The surface that the binder covers is built mostly from helices, with greasy side chains (Leu18, Ile19, Val30, Met33, Ala66, Leu70, Leu71) set among charged ones: Glu21, Asp34, Asp59 and Asp75 are acidic, Lys63 and Lys73 basic. It belongs to ribonuclease VapC from an unclassified Candidatus Micrarchaeota. The binder is a nanobody, which reaches this surface mainly through its three variable loops, CDR1 to CDR3. Every structure and every binding effect described here is computed, not measured. Binder residues are numbered sequentially along the chain.

Target sequence: MPTANNAVFVDSAFFIALIREKDENHQRAVELMDSSKGCLLFTSDIVFSEVVTFLQRKDGSRKACAVVGLLLKSDIEILYGGFDDFGEAISLMDNYNFLSFCDALSIVLANRNKTRKILSFDGDFDKIKGIERVY

Starting nanobody, the first baseline: QVQLVESGGGLVQPGGSLRLSCAASRSVSDLLYVGWYRQAPGKERESVASHVIGDDPSYADSVKGRFTISRDNAKNTVYLQMNSLKPEDTAVYYCTTLSLAGSSLSWGQGTQVTVSS

Modelled complex:
């Protein structure tokens, strides 16, 4: 049975590090994914969009489509944002003006899913109350 | 969880060829990453070849042009074709994979390659 401490949200930078071998954090991302065995992994629709768009731009559509296929087959659950979540995300950006919309919405969705832990190499998450960054 | 079984290692003379096989317990088309590492006695394990789905393969400088990594979807097998082998290629070779399903990093048991006269 999963617990609140067993759930982890995966951000865009973590996915990119995992997928791109030449990323400076690639080896660390692989280690962290391995140590997350048994955890419930979540991400957001906007993280998914950001990752796919980034891969398409940097590595081409063939890779982006292949990775999309793998993510959709995986047990990583995608959380979807609605109108009210967007409003909360904008409020969060107003309080923490260093947050991108993608990061803000992802925090809103993680909070809605009662998920405190975020796999991320972005230290800006350390500035946000209620978030535990796993890096 | 992906189970990996390597085979195809052995003793070969310099200049020879070997093809290593890595049989996977799930479809190799569903793996984000496949790779081959090697470890010689007294040395750290090093990456030899790797392939991220949708990308071109990557190789260590010491093996470029001599080694080729590939996936065979019909046989659920990852290969390492090793040509023009040198004594410096002597090592235990390990297959590794990463699957997004179940967050599975997997390693095989290794297969010995010895290049000697």
């Amino acid at each position: 049975m999963p617990t609140a401490n067993n759930a982890v949200f995966v951000d865009s930078a973590f996915f990119i590090a995992l997928i791109r071998e030449k990323d400076e954090n690639h080896q660390r991302a692989v280690e962290l994914m391995d140590s997350s065995k048994g955890c419930l992994l979540f991400t957001s629709d906007i993280v998914f969009s950001e990752v796919v768009t980034f891969l398409q731009r940097k590595d081409g559509s063939r890779k982006a489509c292949a990775v999309v296929g793998l993510l959709l087959k995986s047990d990583i659950e995608i959380l979807y944002g609605g109108f009210d979540d967007f409003g909360e995300a904008i409020s969060l950006m107003d309080n923490y003006n260093f947050l991108s919309f993608c990061d803000a919405l992802s925090i809103v969705l993680a909070n809605r899913n009662k998920t405190r832990k975020i796999l991320s190499f972005d230290g800006d998450f350390d500035k946000i109350k209620g978030i535990e960054r796993v890096y | 969880q992906v189970q990996l079984v390597e085979s195809g290692g052995g003793l070969v003379q310099p200049g020879g060829s070997l093809r290593l096989s890595c049989a996977a317990s799930r479809s190799v088309s569903d793996l984000l990453y496949v790779g081959w590492y090697r470890q010689a006695p007294g040395k750290e394990r090093e990456s030899v070849a790797s392939h991220v789905i949708g990308d071109d393969p990557s190789y260590a400088d010491s093996v470029k042009g001599r080694f080729t990594i590939s996936r065979d979807n019909a046989k659920n097998t990852v290969y390492l074709q090793m040509n023009s082998l040198k004594p410096e290629d002597t090592a235990v070779y390990y297959c590794t994979t990463l699957s997004l399903a179940g967050s599975s990093l997997s390693w095989g048991q290794g297969t010995q390659v010895t290049v000697s006269s």

The first candidate carries p.Gly102Thr, in CDR3. The substitution is predicted to boost affinity for the target, so it becomes the baseline. Gly102 makes a backbone hydrogen bond to the target's Asp75; Thr102 gives that up and only brushes the target's Lys37. The contacts do not explain the gain: the one clear bond at this position is lost.

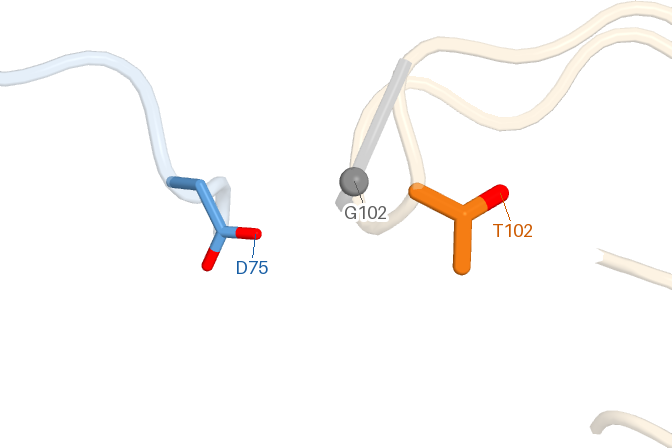
Close-up of p.Gly102Thr, old side chain in gray and new one in orange, with the target's Asp75 in blue. Dashes in these pictures mark polar contacts in a single prediction; the text follows the consensus of the predictions, so the two can differ.

The next candidate tests p.Leu105Val, also in CDR3. Bottom line on p.Leu105Val: predicted binding is about unaffected, and the baseline stays. Leu105 packs against the target's Val30 and Asp34 and makes a backbone hydrogen bond to Asp34. Val105 keeps only the packing on Asp34. Both side chains are greasy and branched, which probably helps the shorter one to serve nearly as well.

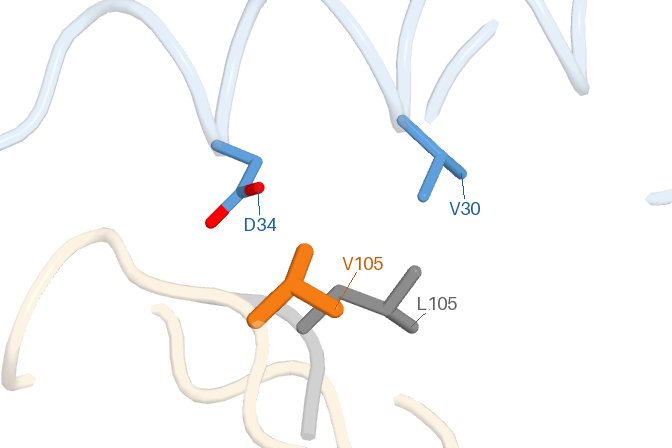
Close-up of p.Leu105Val with the target's Val30 and Asp34.

Now take p.Asp55Phe, in CDR2. With it introduced, the binder's predicted affinity for the target falls, and the baseline stays. Asp55 packs on the target's Lys63 and forms a salt bridge with it. Phe55 touches more of the target, namely Ile19, Asp59 and Lys63, and the binder's Val52 gains contact with Ile19, while Ile53 loses Ala66. The likely reason is charge: phenylalanine cannot replace the salt bridge to the lysine.

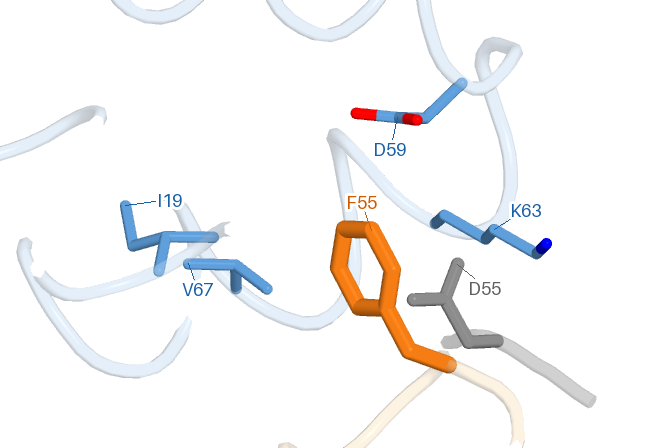
Close-up of p.Asp55Phe with the target's Ile19, Asp59, Lys63 and Val67.

Another candidate combines p.Asp30Tyr in CDR1, p.Asp55Val in CDR2 and p.Leu98Thr in CDR3. This triple variant is predicted to lose a large amount of affinity, and the baseline stays. In the baseline, Asp30 pairs with the target's Lys73, Asp55 pairs with Lys63, and Leu98 packs on Leu18. The variant's pose is too uncertain to read new contacts from. Removing two acids that face lysines is a plausible cause, but the three substitutions cannot be separated.

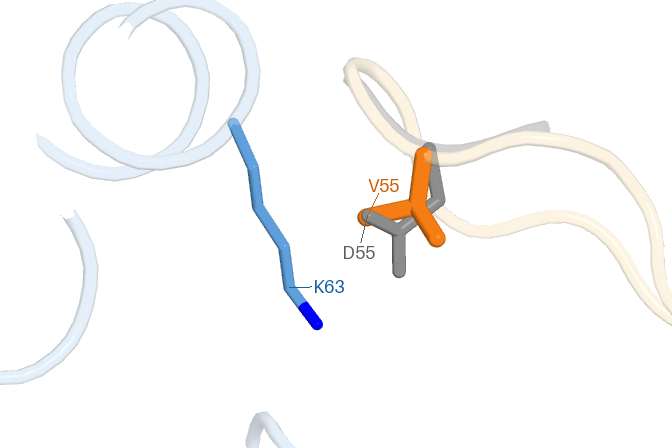
Close-up of p.Asp55Val, the variant laid onto the earlier design's pose, with the target's Lys63.

The next candidate joins p.Tyr33Arg in CDR1, p.Gly54Phe in CDR2 and p.Leu105Val, seen before. Together they are predicted to boost affinity for the target, and all three enter the baseline. Tyr33 hardly meets Glu21, whereas Arg33 hydrogen-bonds to the target's His26 and packs on Val30. Gly54 has almost nothing to offer; Phe54 packs on Lys63 and Ala66. Val105 packs on Met33 and Asp34. Elsewhere, Tyr37 gains a hydrogen bond to Gln27, the backbone of Val52 gains one to Glu21, and the side chain of Asp55 gains one to the backbone of Glu21. Asp30 loses its salt bridge with Lys73, and Ile53 loses Ala66 and Leu70. The larger side chains at 33 and 54 probably help by filling space, though no variant isolates either; p.Leu105Val alone was about neutral on an earlier baseline.

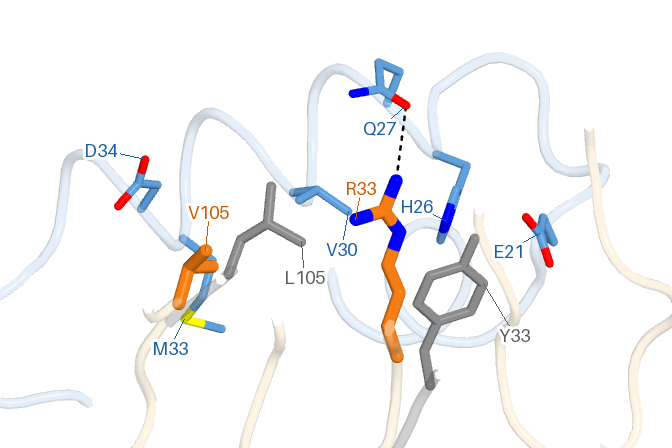
Close-up of p.Leu105Val and p.Tyr33Arg with the target's Glu21, His26, Gln27, Val30, Met33 and Asp34.

Position 54 returns with p.Phe54Tyr. Bottom line on p.Phe54Tyr: predicted binding is about unchanged, so phenylalanine stays in the baseline. Phe54 packs on the target's Lys63 and Ala66; Tyr54 keeps both and adds Arg62. The two rings are similar in size, and the extra hydroxyl appears to be tolerated.

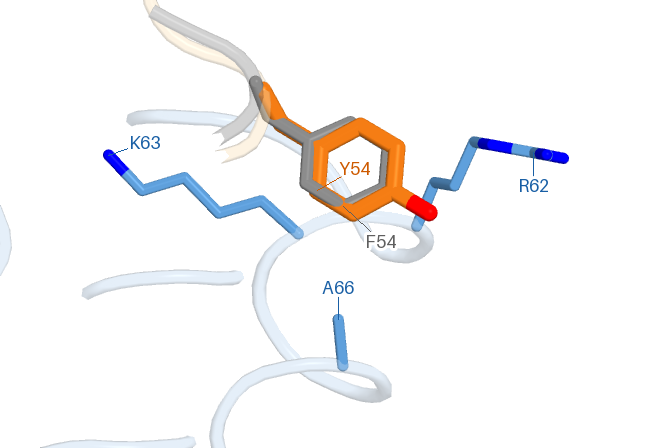
Close-up of p.Phe54Tyr with the target's Arg62, Lys63 and Ala66.

Position 33 is next, with p.Arg33Glu. With this substitution introduced, predicted affinity falls, and arginine stays. Arg33 hydrogen-bonds to His26 and packs on Val30. Glu33 keeps the hydrogen bond but loses the packing, and it sits close to the target's Glu21. Repulsion between the two acids is the likely cost. Around it, Asp55 gains packing on Lys63 and Ser58 a hydrogen bond to Glu21, while Val52 and Asp55 lose theirs to Glu21.

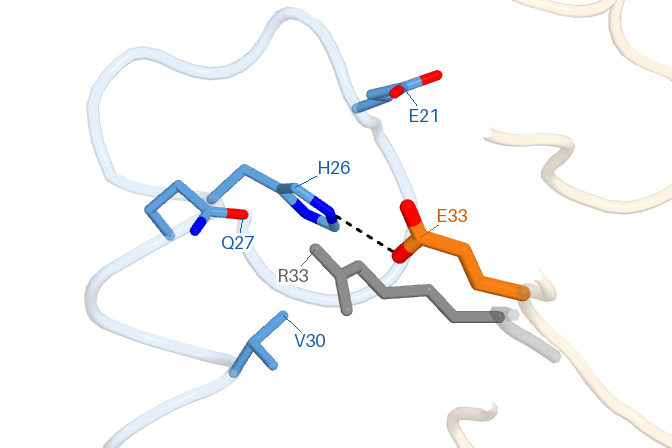
Close-up of p.Arg33Glu with the target's Glu21, His26, Gln27 and Val30.

In CDR2, consider p.Ser58Pro. The variant is predicted to keep roughly the affinity of the baseline, which does not change. Ser58 packs on the target's Glu21, and so does Pro58; the shared contact fits the flat result. The salt bridge between the binder's Asp30 and the target's Lys73 also reappears, with no clear benefit.

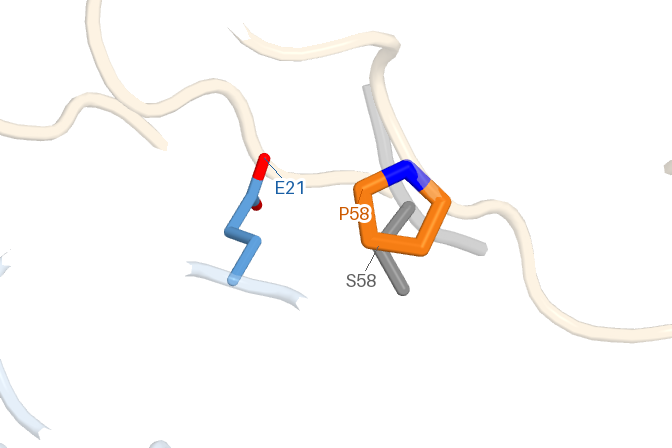
Close-up of p.Ser58Pro with the target's Glu21.

In CDR3, the candidate is p.Ser103Lys. The substitution is predicted to compromise affinity for the target, and serine stays. Ser103 makes a hydrogen bond to Asp75. Lys103 looks better on paper: it forms a salt bridge with Asp75, packs on Met33 and Leu41, and hydrogen-bonds to the backbone of Cys39. Yet Arg33 loses its packing on Val30, and Val52 and Asp55 lose their hydrogen bonds to Glu21. Those distant losses may outweigh the local gains, but the contacts do not settle it.

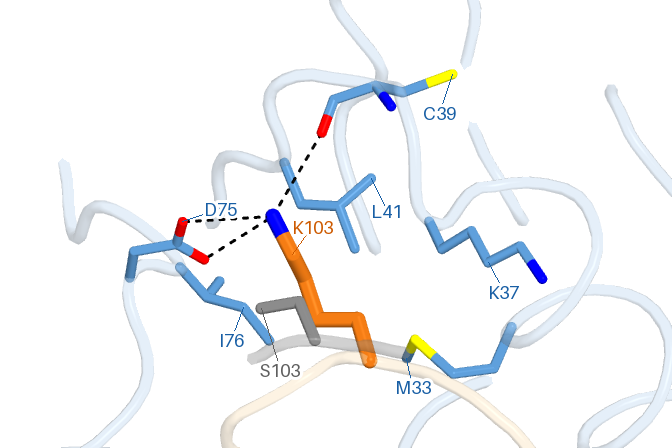
Close-up of p.Ser103Lys with the target's Met33, Lys37, Cys39, Leu41, Asp75 and Ile76.

Three greasy exchanges come together next: p.Leu32Met in CDR1, with p.Leu100Phe and p.Val105Leu in CDR3. Bottom line on the trio: poorer predicted binding, and the baseline stays. Leu32 only grazes the target's Leu18 and Ile19, while Met32 packs on Leu18. Leu100 packs on Leu70 and Leu71, and Phe100 adds Leu18 and Ile19. Val105 packs on Met33 and Asp34, Leu105 on Val30 and Asp34. The contacts, if anything richer, do not explain the loss, and no single substitution can be blamed.

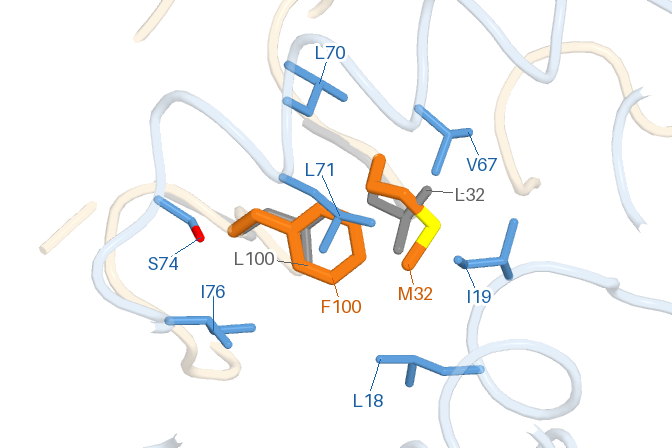
Close-up of p.Leu100Phe and p.Leu32Met with the target's Leu18, Ile19, Val67, Leu70, Leu71, Ser74 and Ile76.

Position 103 is tried again, as p.Ser103His. With it introduced, predicted affinity holds about steady, and serine stays in the baseline. His103 keeps the hydrogen bond to Asp75, packs on Met33, Leu41 and Asp75, and hydrogen-bonds to the backbone of Ser36 and Cys39. Against that, Trp107 loses its hydrogen bond to Asp34 and Val105 its contact with Met33. Gains and losses may roughly cancel.

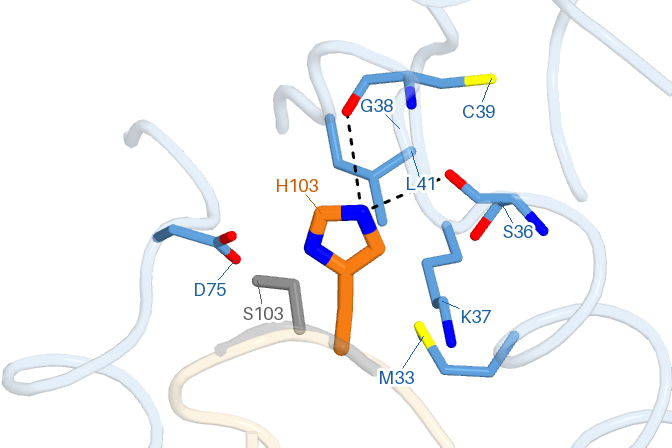
Close-up of p.Ser103His with the target's Met33, Ser36, Lys37, Gly38, Cys39, Leu41 and Asp75.

The next candidate pairs p.Val28Ile in CDR1 with p.Ala101Arg in CDR3. The double variant is predicted to gain affinity for the target, and both substitutions join the baseline. Residue 28 has no steady contact with the target before or after. Residue 101 keeps the same backbone-to-backbone hydrogen bond with Asp75. The contacts therefore do not explain the gain, nor show which substitution brings it.

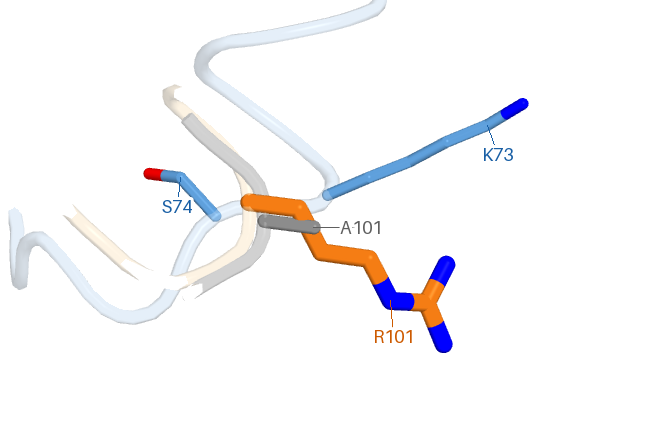
Close-up of p.Ala101Arg with the target's Lys73 and Ser74.

Position 105 now receives p.Val105Ala. The substitution is predicted to compromise affinity severely, and valine stays. Val105 and Ala105 both pack on the target's Asp34, but alanine is smaller and probably leaves space unfilled. Nearby, Leu98 trades Val30 for Met33, and Asp55 loses its packing on Glu21.

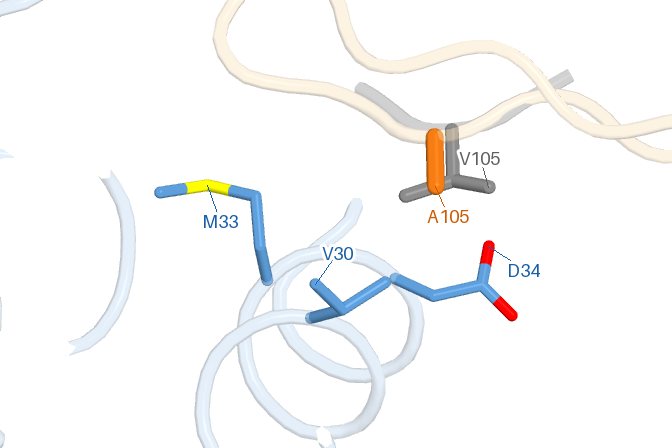
Close-up of p.Val105Ala with the target's Val30, Met33 and Asp34.

Another pair is p.Phe54Ile with p.Ser103Asp. Bottom line on the pair: much poorer predicted binding, and the baseline stays. Phe54 packs on Arg62, Lys63 and Ala66; Ile54 packs on Ile19 and Lys63 and adds a backbone hydrogen bond to Lys63. Ser103 hydrogen-bonds to Asp75, while Asp103 loses that bond and hardly reaches Lys37. Arg33 also loses Val30, and Val52 its hydrogen bond to Glu21, although Asp30 regains its salt bridge with Lys73. Placing an acid near the target's Asp75 is a likely fault, but the pair cannot be split.

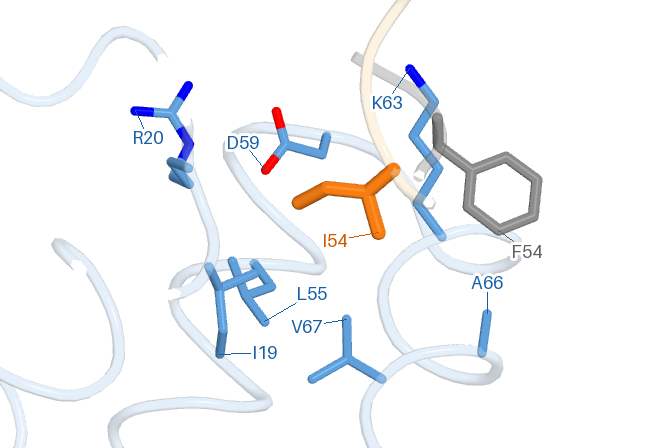
Close-up of p.Phe54Ile with the target's Ile19, Arg20, Leu55, Asp59, Lys63, Ala66 and Val67.

At position 100 in CDR3, the candidate is p.Leu100Arg. With it introduced, predicted affinity falls sharply, and leucine stays. Leu100 packs on the target's Leu70 and Leu71. The variant's pose is too uncertain to show what Arg100 touches, but a charged side chain is probably a poor match for that greasy patch.

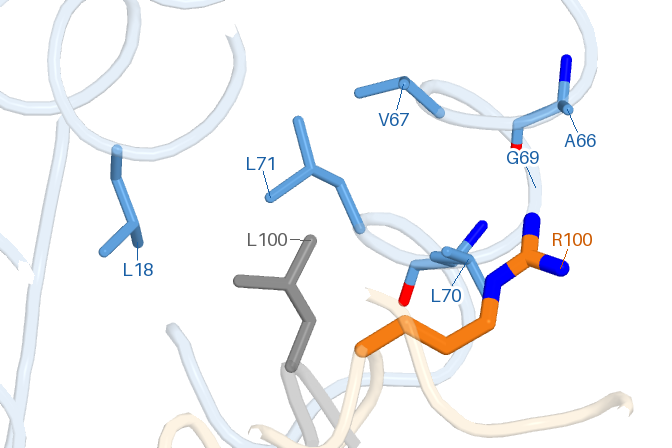
Close-up of p.Leu100Arg, the variant laid onto the earlier design's pose, with the target's Leu18, Ala66, Val67, Gly69, Leu70 and Leu71.

The overall best is therefore the candidate that brought in p.Val28Ile and p.Ala101Arg, on top of p.Gly102Thr, p.Tyr33Arg, p.Gly54Phe and p.Leu105Val. Its predicted affinity is far better than the starting design's, and its modelled interface is confident.

Best design: QVQLVESGGGLVQPGGSLRLSCAASRSISDLLRVGWYRQAPGKERESVASHVIFDDPSYADSVKGRFTISRDNAKNTVYLQMNSLKPEDTAVYYCTTLSLRTSSVSWGQGTQVTVSS

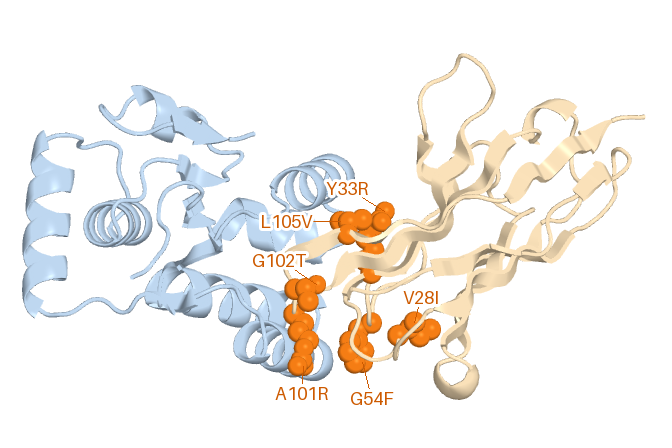
The whole final complex, target in pale blue and binder in pale orange, with the side chains that differ from the start as orange spheres.

What does this target want from a binder? The predictions favor a greasy side chain at 100, facing Leu70 and Leu71; arginine there is costly, and phenylalanine is unproven, since it appeared only within a losing trio. At 105 they favor valine or leucine over alanine. At 54 an aromatic ring suits the patch around Lys63 and Ala66, with phenylalanine and tyrosine about equal; isoleucine is doubtful, having been tried only alongside p.Ser103Asp.

Charge needs matching to its neighbors. Aspartate at 55, near Lys63, is favored over phenylalanine, and arginine at 33 over glutamate, which crowds Glu21. At 103, serine or histidine can hydrogen-bond to Asp75; lysine does worse despite its salt bridge, and aspartate is suspect. Position 58 accepts serine or proline. Threonine at 102 is favored over glycine, and the pair at 28 and 101 helps, for reasons the contacts leave open. The broader caution is that adding contacts is not enough: several candidates touch more of the target and are still predicted to bind no better, or worse.